# Designing a minibinder against a sigma-70 region 2 protein

The target is an RNA polymerase sigma-70 region 2 domain-containing protein from Victivallales.

Target sequence: MLTNSKRGSSLKYPETSKTLLEKMTGGDEVSWEEFFARYSEIIISLGRLKGLTDTECDDLLQEVMFRFFQNSKTFVFDPGIARFRTYFGRIIHGKIIDILRKRPPVSQPVETLPEDPADADDGPDDILNTALLYEWRALILHDAMELLRKEVEPITYCTFELYMVQEMPIDQVISQLGITKNQVYIARTRCVQKLKRIIAEINAADPTLELPENGI

Starting binder: MTERERENLERIRRMFKERARRYKREAREKRAISGLAAQLDELGSRAKIDPIVARWIEGELEADDQ

In silico complex, binder last:
Amino acid sequence: MLTNSKRGSSLKYPETSKTLLEKMTGGDEVSWEEFFARYSEIIISLGRLKGLTDTECDDLLQEVMFRFFQNSKTFVFDPGIARFRTYFGRIIHGKIIDILRKRPPVSQPVETLPEDPADADDGPDDILNTALLYEWRALILHDAMELLRKEVEPITYCTFELYMVQEMPIDQVISQLGITKNQVYIARTRCVQKLKRIIAEINAADPTLELPENGI
Amino acid sequence: MTERERENLERIRRMFKERARRYKREAREKRAISGLAAQLDELGSRAKIDPIVARWIEGELEADDQ
């Protein structure tokens, strides 16, 4: 995962995530496209969980993108103090609060406010913190799968994807790929072992993530 | 786990499942328009990841029910 917040410590994360963050601090237009591609669905989903309308989620996305654009120009990140995920969550939370506070003061049905009165507070039970953790786990699982794909032969990865991820019946996997039943089991075992090691290394580098090592 | 935490996990699990369905639909529509059938695309990858994350949450909920 990409972190611009190497404050006080060097956090190890997938190289592609680190490279993107470095590009963004340099003001590269390609980096903004990559940021949008990687994070836009997360920002939208978090807004919806907090009760924003589709229009408000679009506003949230624009405000978050603008904030990161400004910060990359001013170098406000201190890589020694804060993690990017923590900073990312703070920006999103603050903008969601701003959007909710700008809503008309006219009394509305209960559903016009977030169902949880504590949504205006950044308490430990806030759905946003939990959702962000699982969104980060999804991002990192994607990165781990890409690393796995690069570490094995294409046929091995395709076998793993069809059999384990898509849950295709084994006879169909054999037929489609022209391999034996034993080759499917070997590919599964090899990919599961490699993925587990990749995830273990990720969890060692960021213990707060606690990505499940056996949950594929 | 508290009741509020449990409710939050259920909402998050549902979000991932619904988003995966949207990614699958969008990937199908993109293939129909572009005719690019042979490449893994980002929507297809996301559609496979989100259900895995939903299963992780389901596992947490089942453990709490013991």
């Amino acid at each position: 995962m990409l972190t611009n917040s190497k404050r006080g410590s060097s956090l190890k994360y997938p190289e592609t995530s680190k490279t993107l963050l470095e590009k963004m601090t340099g003001g590269d237009e390609v980096s903004w496209e990559e940021f949008f591609a990687r994070y836009s669905e997360i920002i939208i989903s978090l807004g919806r969980l907090k009760g924003l309308t589709d229009t408000e989620c679009d506003d949230l996305l624009q405000e978050v993108m603008f904030r990161f654009f400004q910060n990359s120009k001013t170098f406000v990140f201190d890589p020694g103090i804060a993690r990017f995920r923590t900073y990312f969550g703070r920006i999103i939370h603050g903008k969601i609060i701003d959007i909710l506070r700008k809503r008309p003061p006219v009394s509305q049905p209960v559903e016009t406010l977030p169902e949880d009165p504590a949504d205006a507070d950044d308490g430990p039970d806030d759905i946003l913190n939990t959702a962000l953790l699982y969104e980060w786990r999804a991002l990192i699982l994607h990165d781990a799968m890409e690393l796995l794909r690069k570490e094995v032969e294409p046929i091995t990865y395709c076998t793993f994807e069809l059999y384990m991820v898509q849950e295709m019946p084994i006879d169909q996997v054999i037929s489609q790929l022209g391999i034996t039943k034993n080759q499917v089991y070997i590919a599964r075992t090899r990919c599961v072992q490699k993925l587990k090691r990749i995830i273990a290394e990720i969890n060692a580098a960021d213990p707060t993530l606690e990505l499940p090592e056996n949950g594929i | 786990m508290t009741e509020r935490e449990r409710e939050n996990l259920e909402r998050i699990r549902r979000m991932f499942k619904e988003r995966a369905r949207r990614y699958k639909r969008e990937a199908r529509e993109k293939r129909a328009i572009s005719g690019l059938a042979a490449q893994l695309d980002e929507l297809g990858s996301r559609a496979k990841i989100d259900p895995i994350v939903a299963r992780w949450i389901e596992g947490e909920l089942e453990a709490d029910d013991q």

All structures and binding effects here are computed predictions, untested by experiment.

## Round 1: R4V/K48W/I49A

In which direction does R4V/K48W/I49A push binding, with the starting binder as the reference?

Result: Sharply upward, by prediction, and this variant becomes the reference. Binder Lys48 forms a salt bridge with target Glu161, whereas Trp48 lies against the target's nonpolar Leu141, Met145, Val165 and Leu195. Ala49 gives up target His142, and Val4 loses a hydrogen bond to target Asp125. Burying the large ring plausibly helps, but that mutation is not tested alone.

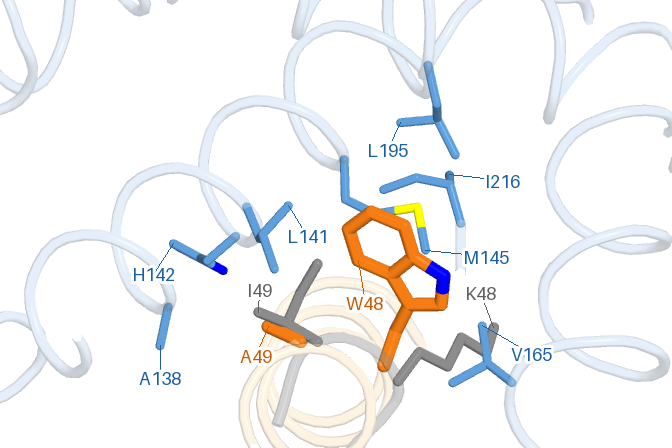
K48W/I49A near target Leu141, Met145 and Val165, with the old binder overlaid on the new pose, old side chains gray, new ones orange and target residues blue. Each close-up shows one of several predicted models, with close polar atoms joined by dashes; the discussion ignores those that don't recur across predictions.

## Round 2: S45R

Which label fits S45R: beneficial, detrimental or neutral?

Result: Detrimental to predicted binding, so the reference stands. Binder Ser45 touches target His142 and Met145 and hydrogen-bonds to Glu146. Arginine keeps these partners, forming a salt bridge with Glu146 and a hydrogen bond to His142. These favorable-looking contacts do not explain the decline.

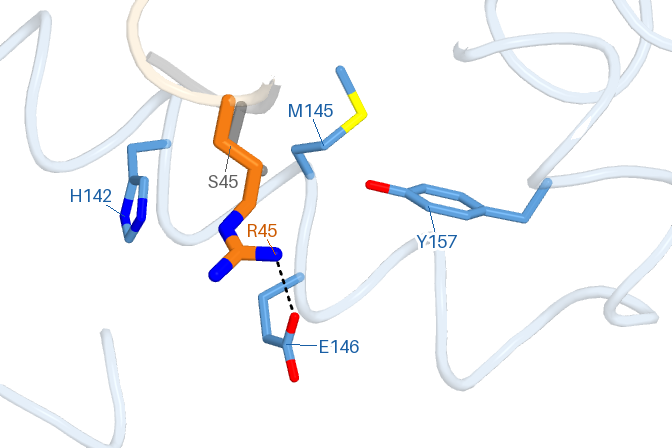
S45R beside target His142, Met145 and Glu146.

## Round 3: N8W/I12F/M15V

Is the N8W/I12F/M15V variant predicted to bind more tightly than the reference?

Result: No, less tightly, and it is dropped. In the binder's first helix, Trp8 loses asparagine's hydrogen bond to the target Asp125 backbone, Phe12 shifts toward target Tyr134 and Glu135, and Val15 scarcely reaches target Ser45. Binder Arg11 also loses its bond to the target Leu49 backbone. The bulky rings may disturb how this helix sits.

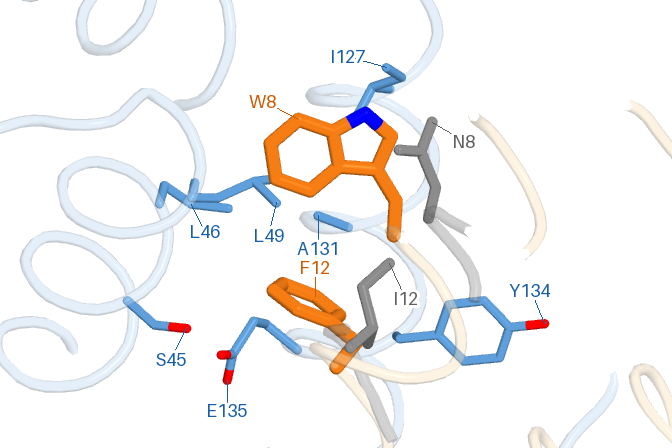
N8W/I12F near target Leu49, Ile127 and Tyr134.

## Round 4: V4R

In which direction does V4R push modeled binding?

Result: Nowhere much, so Val4 stays. Arginine trades valine's contact with target Asp125 for a salt bridge with target Asp122. This reversal suggests that the gain in round 1 comes from the second-helix mutations.

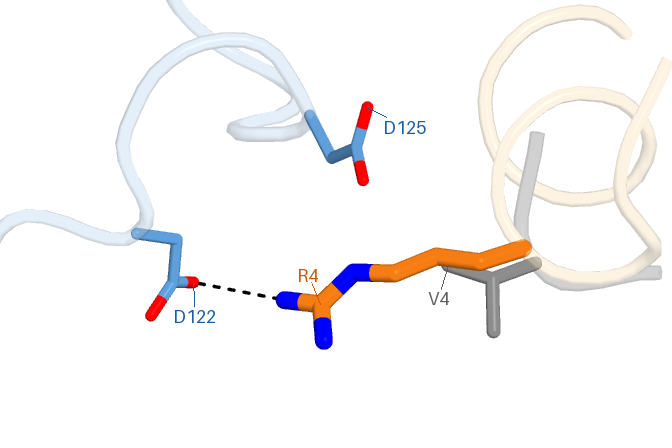
V4R near target Asp122 and Asp125.

## Round 5: F16S/W48V/I52T

Is F16S/W48V/I52T beneficial, detrimental or neutral?

Result: Strongly detrimental in the prediction, and it is discarded. In the reference, binder Phe16 covers target Tyr134, Glu135 and Ala138, while Trp48 and Ile52 share target Leu141. The variant cannot be placed reliably, so its contacts are unknown. Removing nonpolar bulk from both helices is a likely cause.

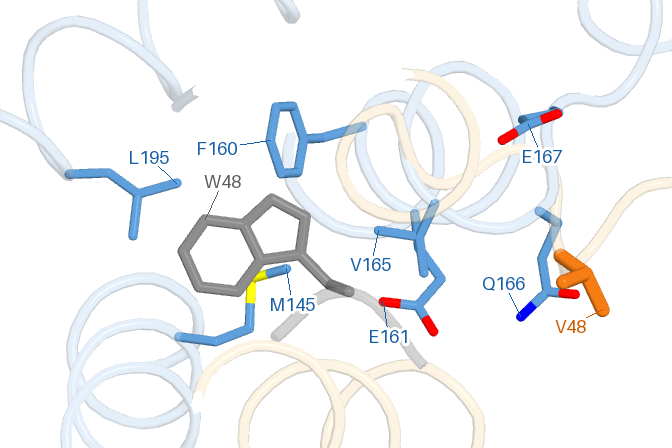
W48V near target Met145, Val165 and Leu195, with the variant overlaid on the earlier pose.

## Round 6: R28Y

Is the R28Y variant expected to bind more tightly than the reference?

Result: No, far less tightly, so Arg28 stays. This first-helix arginine only grazes target Gln166, yet the tyrosine variant has no dependable binding arrangement. So faint a contact does not account for the loss.

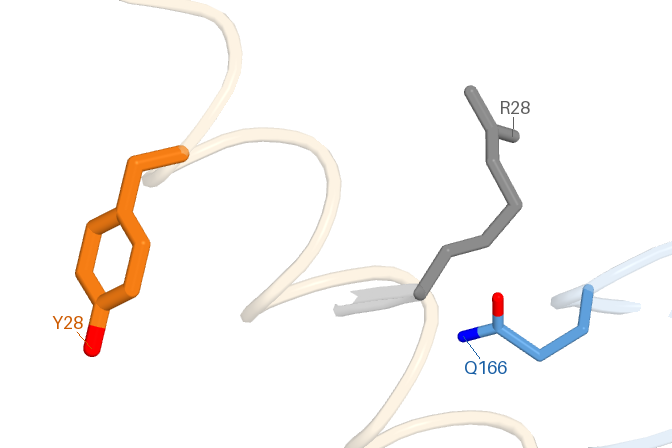
R28Y near target Gln166, with the variant overlaid on the earlier pose.

## Round 7: R46K

Which way does R46K move predicted binding?

Result: It stays about level, and the reference is kept. Binder Arg46, in the second helix, hydrogen-bonds to the target Ala37 backbone, while lysine rests against target His142 instead. Another long, positive side chain seems an adequate substitute.

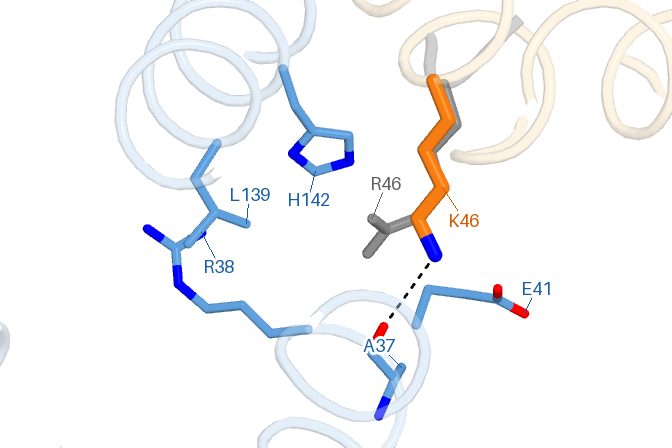
R46K near target Ala37, Glu41 and His142.

## Round 8: L40A

Would you call L40A beneficial, detrimental or neutral?

Result: Beneficial to computed binding, giving a new reference. Binder Leu40 only brushes target Tyr157 and Glu161, and alanine makes no lasting contact. Nearby, binder Glu42 gains a hydrogen bond to target His142, although binder Asp41 approaches the similarly charged Glu161. The benefit may be indirect, with a smaller side chain letting the second helix settle differently.

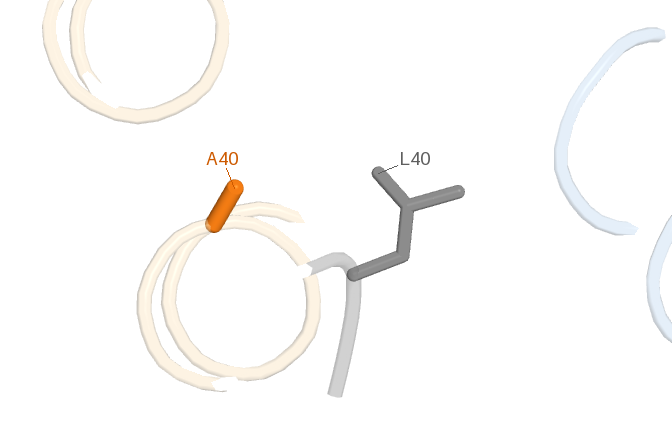
L40A, with the old binder overlaid on the new pose and no target residue close enough to show.

## Round 9: V4R/N8Q/V53I

Does the V4R/N8Q/V53I variant bind more tightly than the reference in the model?

Result: No, about as tightly, and it is not adopted. Binder Ile53 adds target Arg137 and Leu141 to valine's partners, Tyr134 and Ala138. However, Gln8 loses the bond to the target Asp125 backbone, and Arg4 finds no stable partner. Gains and losses may cancel.

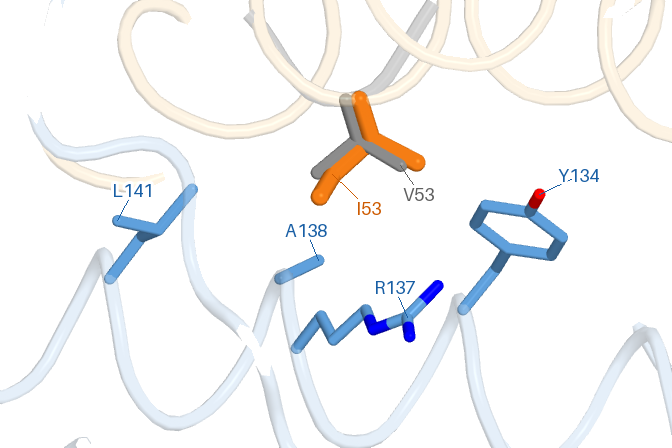
V53I among target Tyr134, Arg137, Ala138 and Leu141.

## Round 10: N8E/I12F/F16V

In which direction does N8E/I12F/F16V push computed binding?

Result: Essentially nowhere, so the reference holds. Binder Val16 loses phenylalanine's contacts with target Tyr134 and Glu135, but Phe12 now reaches Glu135 and target Leu49. Glu8 exchanges a backbone hydrogen bond for a salt bridge with target Lys50, while sitting near the negative target Asp125. The ring at position 12 may partly replace the missing one.

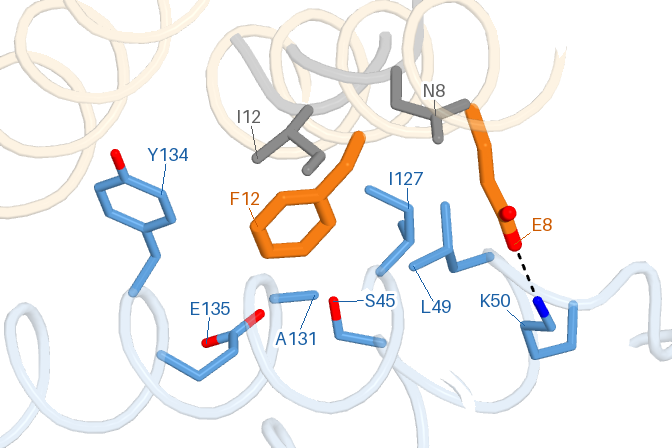
N8E/I12F near target Leu49, Lys50 and Glu135.

## Round 11: R46T

Which label suits R46T: beneficial, detrimental or neutral?

Result: Detrimental, as modeled, so Arg46 remains. Threonine loses the bond to the target Ala37 backbone and hardly meets target His142. The binder shifts, and its Lys24 loses a salt bridge with target Glu167. Since lysine is tolerated here, length or positive charge probably matters more than that particular backbone bond.

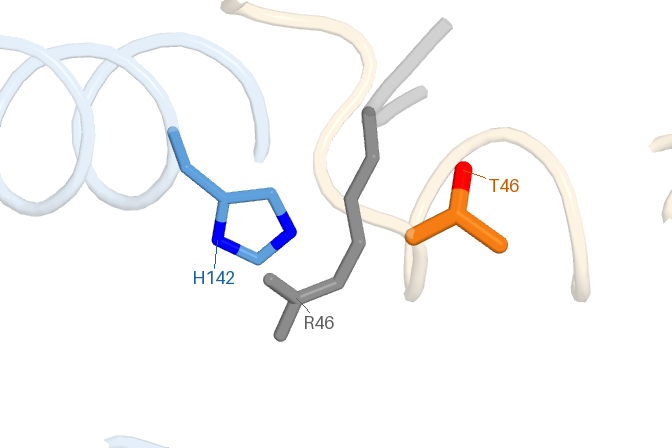
R46T near target His142, with the old binder overlaid on the new pose.

## Round 12: F16V/K24R/I57A

Is the F16V/K24R/I57A variant predicted to hold the target more tightly than the reference?

Result: No, much less tightly, and it is set aside. Binder Val16 again loses target Tyr134 and Glu135, Arg24 lacks lysine's bridge to target Glu167, and Ala57 still touches Tyr134 with a smaller side chain. Unlike in round 10, no new ring is available to compensate, though the mutations' separate effects are unknown.

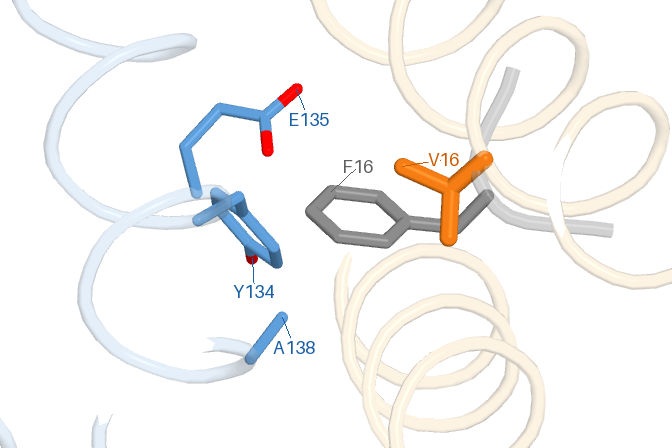
F16V near target Tyr134, Glu135 and Ala138.

## Round 13: M15N

Where does M15N send predicted binding?

Result: It roughly stays put, and Met15 is retained. Methionine lies against target Ser45, while the shorter, polar asparagine just skims target Leu49. Binder Arg19 loses its hydrogen bond to target Ser45, but binder Ile12 picks up Leu49. Position 15 appears fairly tolerant.

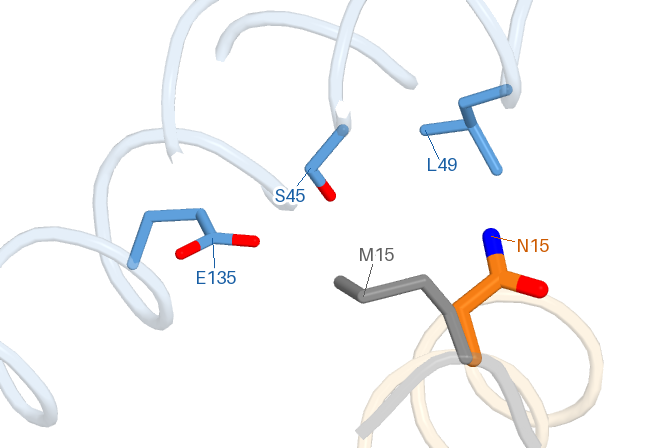
M15N near target Ser45, Leu49 and Glu135.

## Round 14: S45R/A49I

Is S45R/A49I best described as beneficial, detrimental or neutral?

Result: Beneficial, by prediction, and the variant becomes the reference. Binder Arg45 gives up serine's hydrogen bond to target His142, reaches target Val165 and forms a salt bridge with target Glu161. Where Ala49 touches only target Leu141, isoleucine also covers Ala138, His142 and Met145.

S45R alone lowers predicted binding in round 2, where it pairs with target Glu146. Its value therefore seems to depend on its surroundings, which now include binder Ile49 and Ala40, or Ile49 may supply the gain itself.

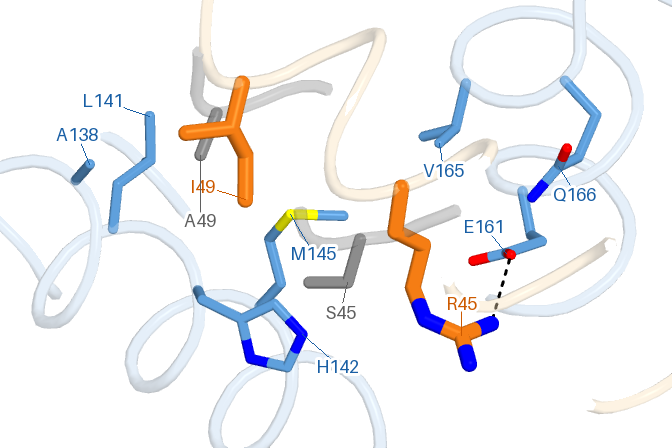
S45R/A49I among target Leu141, His142, Met145 and Glu161.

## Round 15: I49W/W56Y/E60I

Does the I49W/W56Y/E60I variant bind more tightly than the reference, as computed?

Result: No, about equally, so the reference stays. Binder Trp49 leaves target Ala138 and extends to Leu195 and Ile216. Tyr56 gives up target Arg137, Leu141 and Leu211, gains Tyr134, and moves its backbone hydrogen bond from target Asn214 to Glu210. Position 60 remains peripheral. More burial at position 49 may offset less at 56.

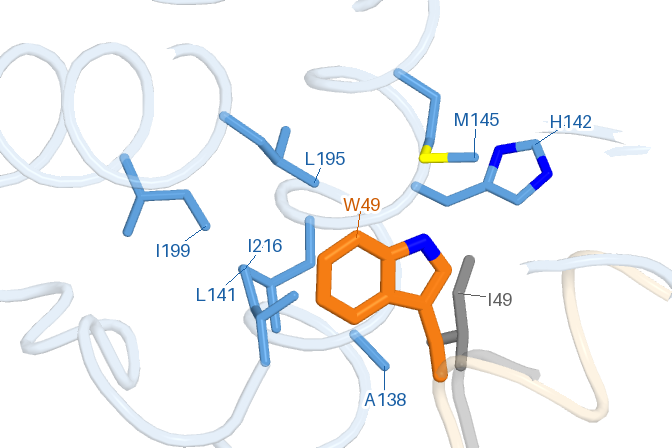
I49W among target Leu141, Met145, Leu195 and Ile216.

## Round 16: R11E/I12L

In which direction is R11E/I12L expected to push binding?

Result: Neither way appreciably, and it is not carried forward. Binder Glu11 loses arginine's hydrogen bond to the target Leu49 backbone but still touches that residue. Leu12 keeps target Thr130 and Ala131, exchanging Ile127 for Leu49. A similarly sized nonpolar side chain apparently serves.

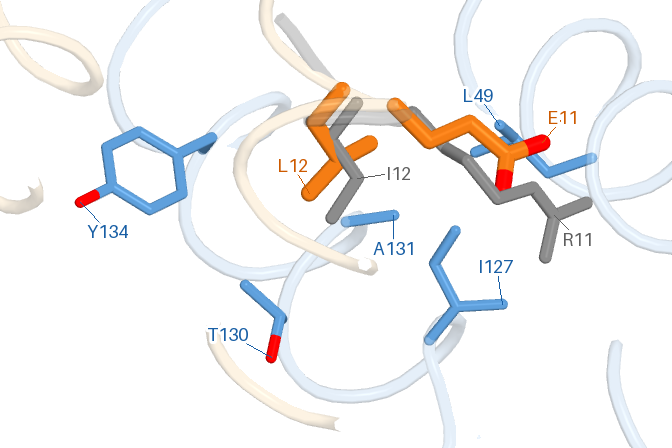
R11E/I12L near target Leu49, Ile127, Thr130 and Ala131.

## Round 17: I12W/R19N

Which word fits I12W/R19N: beneficial, detrimental or neutral?

Result: Severely detrimental to modeled binding, so the reference is kept. Binder Trp12 spreads to target Ser45, Leu46, Leu49 and Tyr134, but Asn19 loses arginine's salt bridge with target Glu135 and hydrogen bond to target Ser45. Binder Asn8 and Arg46 also lose their bonds to the target backbone. Crowding, the lost charge or both could be responsible.

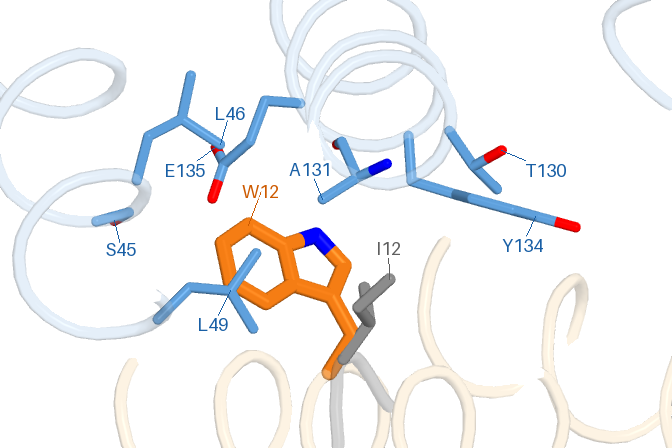
I12W among target Ser45, Leu49, Ala131 and Tyr134.

## What the predictions favor

The best design is the round 14 variant, predicted to bind far better than the start. It carries R4V/L40A/S45R/K48W, with position 49 back at isoleucine.

Final binder: MTEVERENLERIRRMFKERARRYKREAREKRAISGLAAQADELGRRAWIDPIVARWIEGELEADDQ

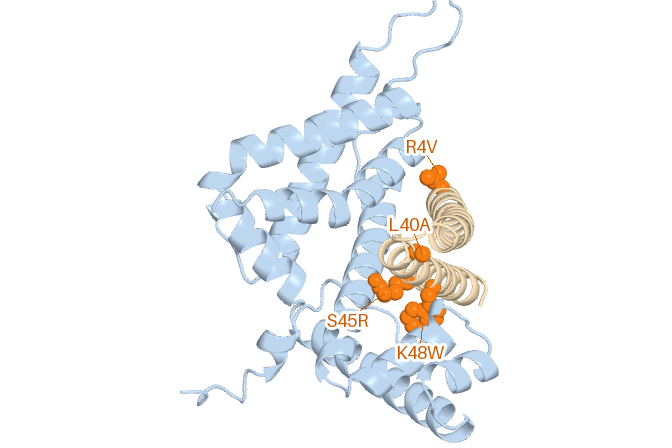
The final complex, with the target pale blue, the binder pale orange and side chains that differ from the start as orange spheres.

The predictions favor a substantial nonpolar face on the binder's second helix. Trp48 meets target Met145, Phe160, Val165 and Leu195; Ile49, Ile52 and Trp56 gather around target Leu141; and Val53 and Ile57 cover target Tyr134. Beside this face, they favor a small residue at 40, a long positive one at 46, and Arg45 facing target Glu161 when accompanied by Ala40 and Ile49.

On the first helix, the favored arrangement has a medium nonpolar residue at 12, an aromatic ring at 16 against target Tyr134, and Arg19 paired with target Glu135, although this evidence comes from combined mutations. Positions 4 and 15 look more forgiving.

The predictions argue against shrinking several nonpolar side chains together, placing threonine at 46 or tyrosine at 28, and adding first-helix bulk while giving up polar anchors without replacement.